Scientist: The target is a bacterial SnoaL-like domain-containing protein: MQTAKTPAQLASFVSPQMVKEKRRDDWLALFAEDGVVQDPVGPSPFDPSGQGHRGKAAIAGFYDNIISKGGDFDFTIHASYPCGDECANVWVGRTTGPDGTVNETPMVTIYKVDSAGKILSLRAFWDFSRLLERMGN

The starting nanobody, numbered sequentially along its chain, is: EVQLVESGGGVVQPGGSLRLSCVASRIDYILYITAWYRQTPGNQRDWLATIVLVGGTKYADSVKGRFTVSRDNAKNTVYLQMNSLRPEDTALYYCRDVLFGYWGQGTLVTVSS

A model of the two together, with the target as the first chain:
């Protein structure tokens, strides 16, 4: 993992690392009290309204219902672009379930942080329909 | 640890109907993407149908028009309604959490004349 150049980039590197290490409370502590997670951005089965998981209670719900259930998590950051209080990463998330099913999800994430370096916004752009491609297998 | 539990299997005559149910062993576990499969001895598991929590369904051609997958959100339960059953539908029926890769232990359906 590269050395981060800004607080936003640091948050963007630490966030998936806390997920990989299954460190729930440390991951939640990265967020501002009024933070928001959109993962994926827009309406989806994870967020039917598309309004995002707003506030620490909703973000904790997202962790407990989705992230914690995904099995072993690993990731690779292909490119990282810090810009002021935001950072955009091009990366792939990789989960391995108990039946050996591997899901790779290429995505772009955009982190925005406050002056204390807490995450105000995490927006993950990825194609939910790729998970559905396993429906006929 | 999460386990999926199928129920509703049994013995039925050709032309009959059964409804299978799938629930998670933990009350706080949400079934986002659930699929039904069946298996006969010595064969691979065959995909039958998939349902997404908010959205669509998809069916294998072999069961389209006879089987319907549905869910009850209040009960967090996924169903497979099987109509016009045939002897070749005899199998062990599994539900699977497609998103996280969990399988149930299966429920036996026997269609005998």
């Amino acid at each position: 993992m590269q050395t981060a150049k800004t607080p936003a980039q640091l948050a963007s590197f630490v966030s998936p690392q806390m997920v990989k290490e299954k460190r729930r409370d440390d991951w939640l502590a990265l967020f501002a009290e009024d933070g928001v997670v959109q993962d994926p951005v827009g309406p989806s089965p994870f967020d039917p309204s598309g309004q995002g998981h707003r506030g620490k209670a909703a973000i904790a719900g997202f962790y407990d219902n989705i992230i914690s259930k995904g099995g072993d998590f690993d990731f690779t950051i292909h490119a990282s672009y810090p810009c002021g209080d935001e950072c955009a990463n091009v990366w792939v998330g990789r989960t391995t379930g108990p039946d050996g099913t591997v899901n790779e999800t290429p995505m772009v994430t955009i982190y925005k942080v406050d002056s204390a370096g807490k995450i105000l916004s995490l927006r993950a752009f990825w194609d939910f329909s790729r998970l559905l491609e396993r429906m006929g297998n | 640890e999460v386990q999926l539990v199928e129920s509703g299997g049994g013995v039925v005559q050709p032309g009959g109907s059964l409804r299978l149910s799938c629930v998670a062993s933990r009350i706080d576990y949400i079934l986002y993407i659930t699929a039904w499969y069946r298996q006969t001895p010595g064969n691979q598991r065959d995909w039958l149908a998939t349902i997404v929590l908010v959205g669509g369904t998809k069916y294998a051609d072999s069961v389209k028009g006879r089987f319907t997958v549905s869910r009850d959100n209040a009960k967090n339960t996924v169903y497979l309604q099987m109509n016009s059953l045939r002897p070749e539908d005899t199998a062990l029926y599994y539900c699977r959490d497609v998103l996280f890769g969990y399988w149930g232990q299966g429920t036996l359906v026997t269609v005998s004349s």

Which site are we considering?

Colleague: A patch of target helices, including Asn65, Ile66, Lys69, Phe128, Leu131, Leu132, Arg134 and Met135, with loops carrying Pro45, Phe46, Pro48 and Pro98. All structures and binding effects here are predicted by computation, not measured in a laboratory. Each trial is compared with the parent, the best design so far.

Scientist: The first trial pairs Gly101Arg and Tyr102Ser in CDR3. What do the old residues touch, and is this a predicted gain, loss or neutral change?

Colleague: The starting design has no reliable pose, so their contacts are unknown. A loss. The variant has no reliable pose either, leaving the cause unclear.

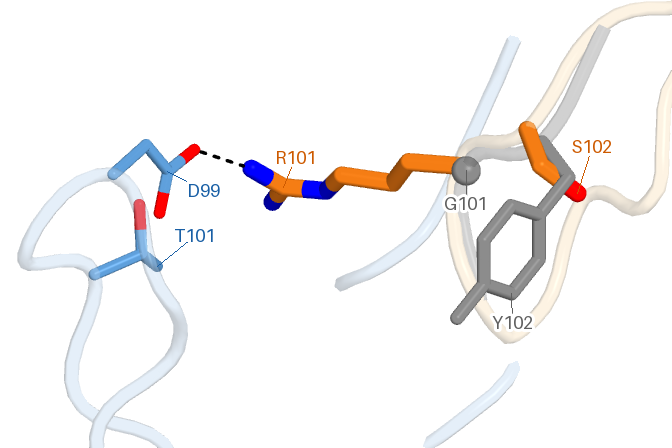
Gly101Arg and Tyr102Ser near target Asp99 and Thr101, with old side chains gray, new ones orange and target residues blue. Dashes in these pictures mark polar contacts in a single prediction; some don't hold up in repeat predictions, and the text doesn't count them.

Scientist: Is Arg96Gln, also in CDR3 and without known contacts, predicted to be deleterious?

Colleague: Yes, deleterious. It removes a positive charge, but the pose remains too uncertain to say why that matters.

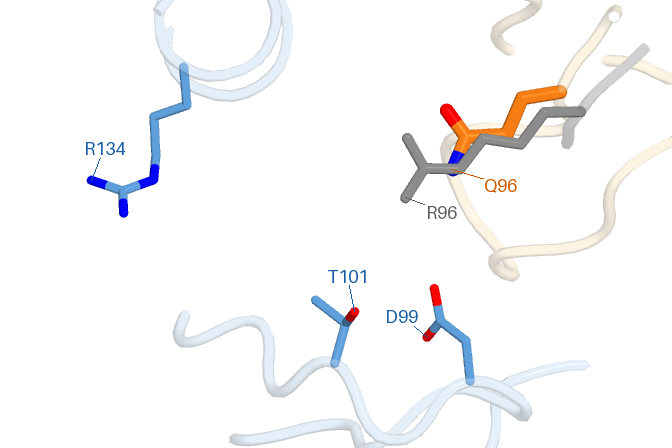
Arg96Gln with target Asp99, Thr101 and Arg134.

Scientist: Does predicted binding rise after Asp28Asn, at a CDR1 position whose partners are also unknown?

Colleague: No, it stays about flat, and the pose is still unresolved. We keep the starting design.

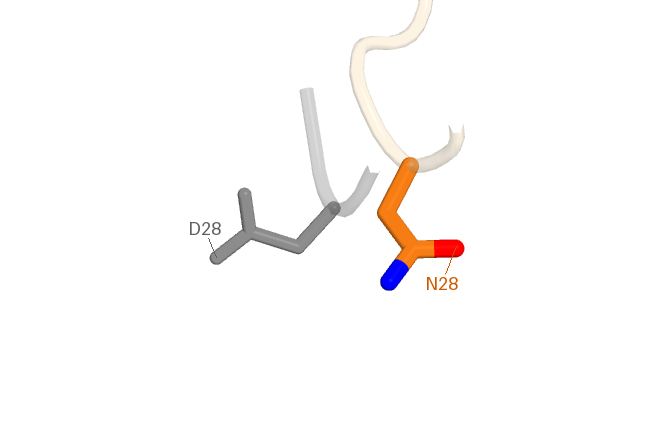
Asp28Asn, with no target residue near enough to draw.

Scientist: Take Lys58Phe in CDR2 with Val98Ile in CDR3, neither with established contacts. Gain, loss or neutral?

Colleague: A large predicted gain, and a credible pose emerges. Phe58 rests on target Leu132, and Ile98 on target Arg134 and Met135. Added hydrophobic surface probably suits this helix, though neither mutation can be credited alone. Both enter the parent.

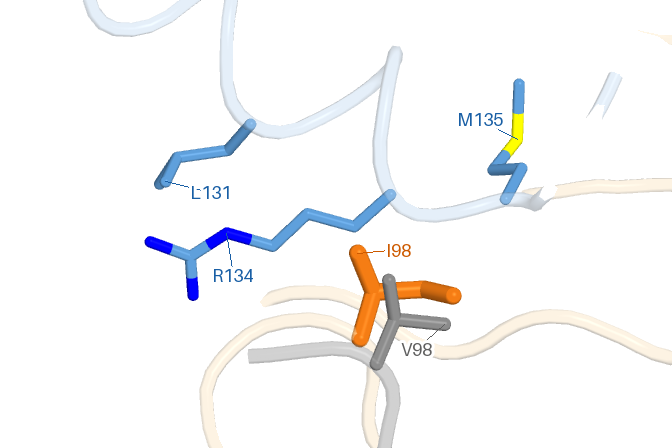
Val98Ile with target Leu131, Arg134 and Met135.

Scientist: Binder Arg96 now hydrogen-bonds to the backbone of target Arg134. Is Arg96Asp deleterious?

Colleague: Yes, severely so in the prediction, and the pose becomes uncertain. Aspartate is short and cannot donate that bond. Since glutamine also fared worse, arginine's reach and charge may both matter.

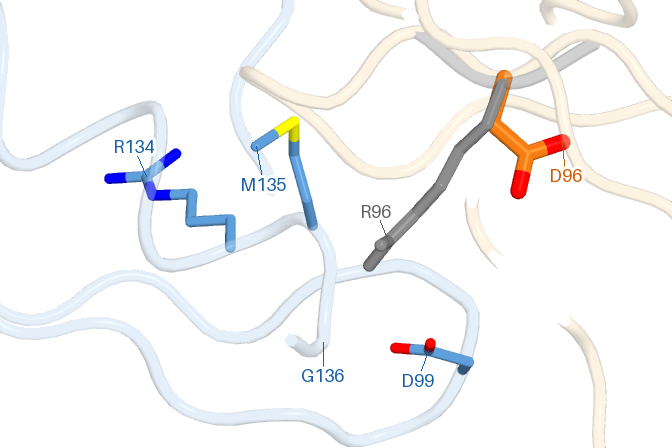
Arg96Asp, overlaid on the parent's pose, with target Asp99, Arg134 and Met135.

Scientist: Leu99 in CDR3 lies against target Phe46, and its backbone hydrogen-bonds to target Arg134. Does binding rise after Leu99Phe?

Colleague: No, predicted binding falls sharply, with no dependable pose. The ring may be too bulky for that space.

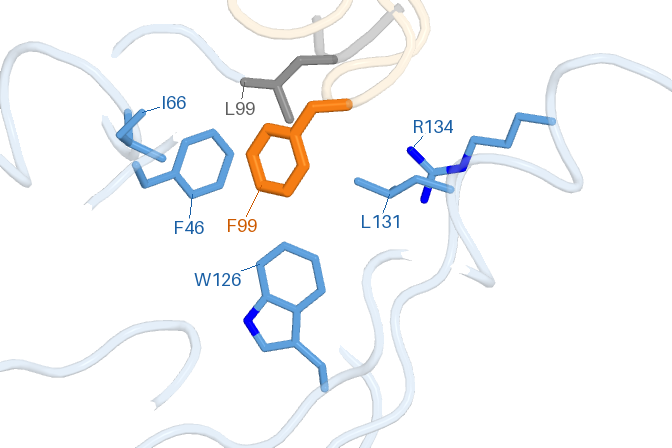
Leu99Phe with target Phe46, Ile66, Leu131 and Arg134.

Scientist: Ile30 in CDR1 grazes target Asn65, while Ile98 sits on target Arg134 and Met135. How would you label Ile30Leu with Ile98Tyr?

Colleague: A large predicted loss, leaving no clear pose. Tyrosine might crowd the helix, but the mutation at 30 could also be responsible.

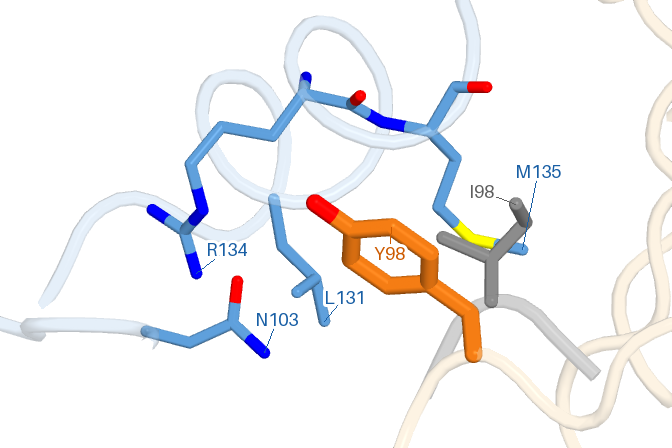
Ile98Tyr with target Leu131, Arg134 and Met135.

Scientist: Back to Leu99, with its contacts to target Phe46 and Arg134. Is Leu99Val deleterious?

Colleague: No, it is predicted to be advantageous, and joins the parent. Val99 keeps both interactions, and binder Ile33 gains contact with target Leu132. Given the phenylalanine result, a compact side chain probably lets the surfaces settle together.

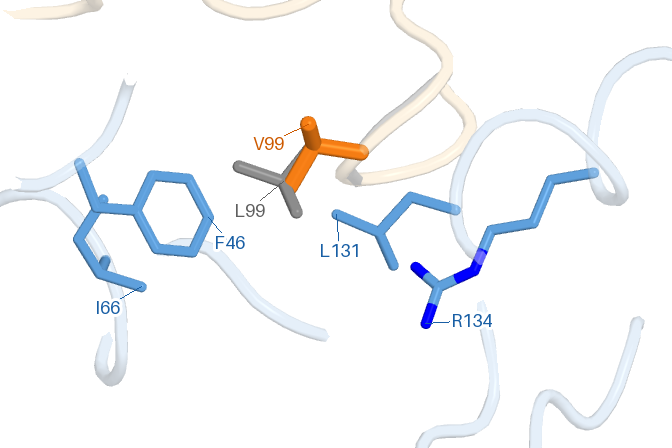
Leu99Val with target Phe46, Ile66, Leu131 and Arg134.

Scientist: In CDR2, Val52 leans on target Pro45 and Leu53 just brushes it. Does binding rise after Val52Leu with Leu53Asn?

Colleague: Yes, predicted binding rises, and both carry forward. Leu52 only skims target Leu132, while Asn53 lies against Pro45 and hydrogen-bonds to its backbone. Binder Val54 gains contact with Pro45 as binder Tyr32 loses it. An amide suits an exposed backbone carbonyl, so the new bond may help, though the pair is not separated.

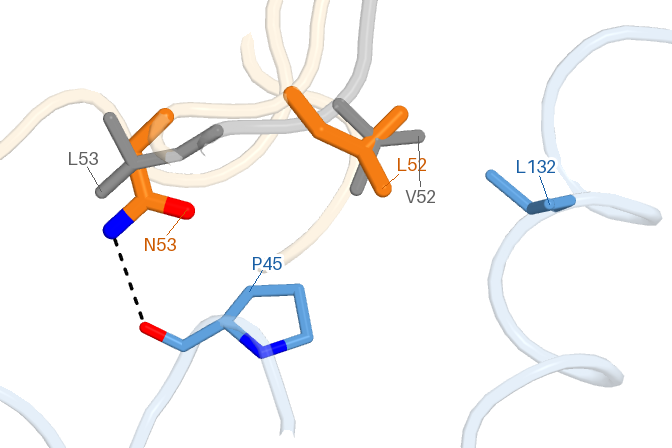
Val52Leu and Leu53Asn with target Pro45 and Leu132.

Scientist: Binder Ile30 now rests against target Asn65. Is Ile30Arg a gain, a loss or neutral?

Colleague: A large predicted loss, with no trustworthy pose. A long, positive side chain may sit poorly on a helix that also carries target Lys69.

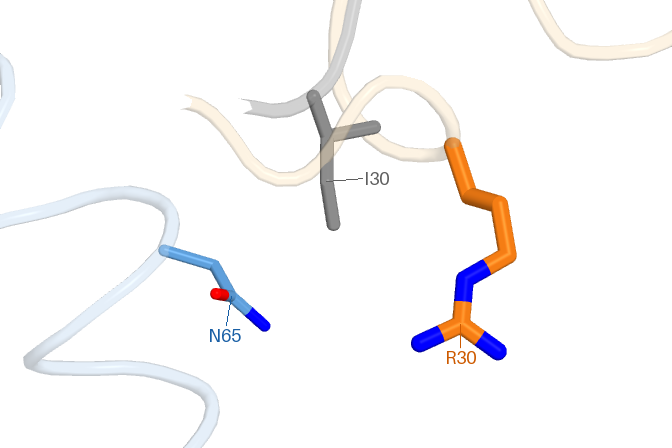
Ile30Arg, overlaid on the parent's pose, with target Asn65.

Scientist: Val54 in CDR2 touches target Pro45 and Pro48. Is Val54Ile deleterious?

Colleague: No, it is predicted to be neutral, so valine stays. Ile54 also reaches target Ser44, and binder Tyr32 regains Pro45. These added contacts bring no evident benefit.

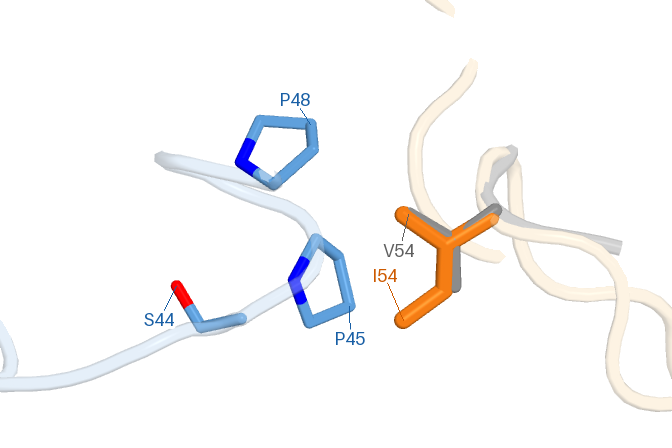
Val54Ile with target Ser44, Pro45 and Pro48.

Scientist: Tyr32 in CDR1 nestles against target Phe46 and Ile66, and Leu52 skims target Leu132. Does binding rise after Tyr32Pro with Leu52Pro?

Colleague: No, predicted binding falls steeply, and the nanobody docks differently. Pro32 makes no lasting contact, while Pro52 meets target Pro45 and Pro48. Losing the aromatic ring could be responsible, as could either proline distorting its loop.

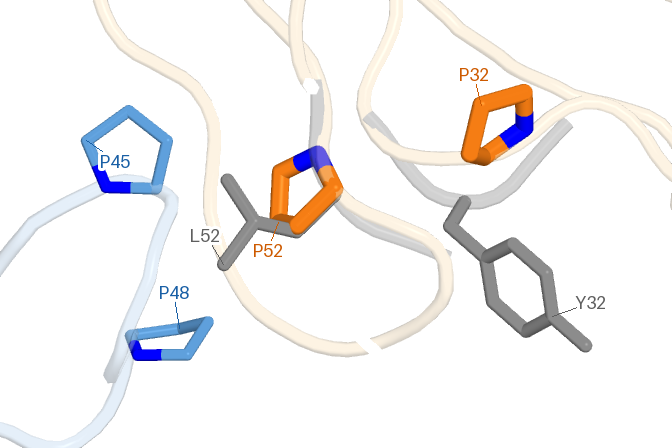
Tyr32Pro and Leu52Pro with target Pro45 and Pro48, the parent overlaid on the variant's pose.

Scientist: Binder Ile30 contacts target Asn65, and binder Tyr102 contacts target Pro98. What label fits Ile30Val with Tyr102His?

Colleague: Neutral in the prediction, so neither is kept. Val30 has no consistent contact, while His102 still lies on Pro98. One ring can apparently replace another there, and the Asn65 contact seems dispensable, unless the two effects cancel.

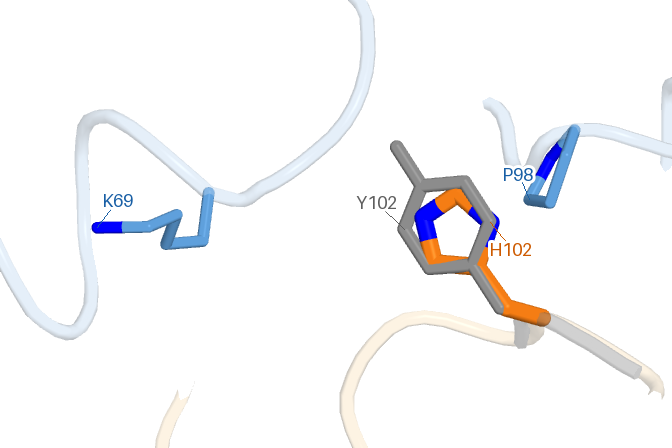
Tyr102His with target Lys69 and Pro98.

Scientist: Ile33 in CDR1 sits against target Phe128, Leu131 and Leu132. Is Ile33Asn deleterious?

Colleague: Yes, the predicted harm is large, and the pose is no longer secure. A polar amide among those hydrophobic side chains would probably give up water without finding hydrogen-bond partners.

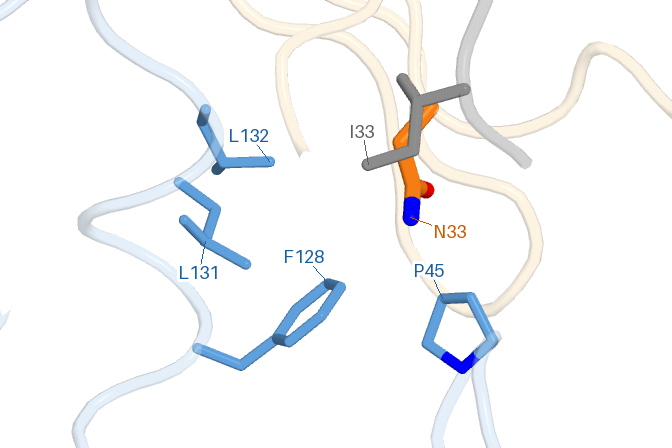
Ile33Asn with target Pro45, Phe128, Leu131 and Leu132.

Scientist: With Ile33 on those same three residues, does binding rise after Ile33Val?

Colleague: Yes, predicted binding rises, and this becomes the parent. Val33 touches only target Phe128, but binder Tyr32 regains target Pro45 and binder Val99 reaches target Leu131. Staying nonpolar while shrinking probably lets the neighbours fit better.

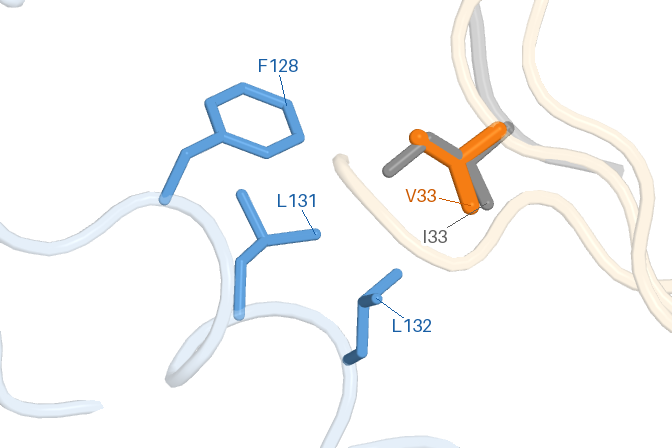
Ile33Val with target Phe128, Leu131 and Leu132.

Scientist: Binder Tyr32 now spans target Pro45, Phe46 and Ile66. Is Tyr32Thr a gain, a loss or neutral?

Colleague: A large predicted loss, with no convincing pose. Threonine is likely too small to cover that hydrophobic surface. The proline variant, which also lacks the aromatic ring, is consistent with this.

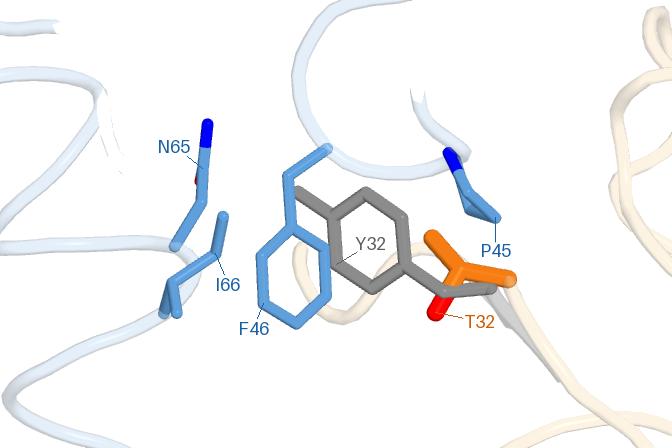
Tyr32Thr, overlaid on the parent's pose, with target Pro45, Phe46, Asn65 and Ile66.

Scientist: The backbone of binder Asp28 hydrogen-bonds to target Lys69. Is Asp28Asn deleterious in this parent?

Colleague: No, it is again predicted to be neutral, and aspartate stays. Asn28 makes only glancing contact with target Asn65 and Lys69. Neither the bond nor the negative charge appears essential.

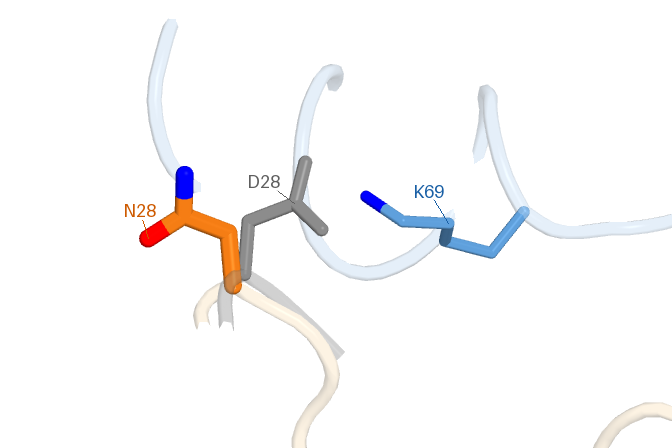
Asp28Asn with target Lys69.

Scientist: Which design is best overall?

Colleague: The one carrying Ile33Val, Val52Leu, Leu53Asn, Lys58Phe, Val98Ile and Leu99Val. It is predicted to bind far better than the start, with a confidently modelled interface. Its sequence is: EVQLVESGGGVVQPGGSLRLSCVASRIDYILYVTAWYRQTPGNQRDWLATILNVGGTFYADSVKGRFTVSRDNAKNTVYLQMNSLRPEDTALYYCRDIVFGYWGQGTLVTVSS

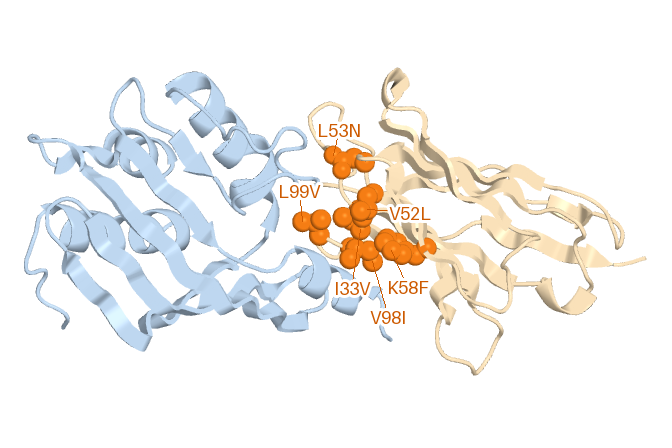
The final complex, with the target pale blue, the binder pale orange and side chains differing from the start as orange spheres.

Scientist: What does this target want from a binder?

Colleague: The predictions favor closely fitted nonpolar side chains. Binder Val33 meets target Phe128, and Val99 meets target Phe46 and Leu131, with valine beating the larger residues tried at both positions. Tyr32 supplies a broad ring over target Pro45, Phe46 and Ile66. Phe58 and Ile98, favored as a pair, cover target Leu132, Arg134 and Met135.

Hydrogen bonds to the target's backbone complement this packing, from binder Arg96 to Arg134 and from binder Asn53 to Pro45. Binder Phe100 also contacts target Ile66, Lys69 and Gly70, and framework Tyr37, Trp47 and Thr50 surround target Met135, though these positions are untested.

Binder positions 28 and 54 appear to tolerate conservative changes. The predictions argue against replacing Arg96, shrinking Tyr32, making position 33 polar, adding bulk at 99 or putting arginine at 30.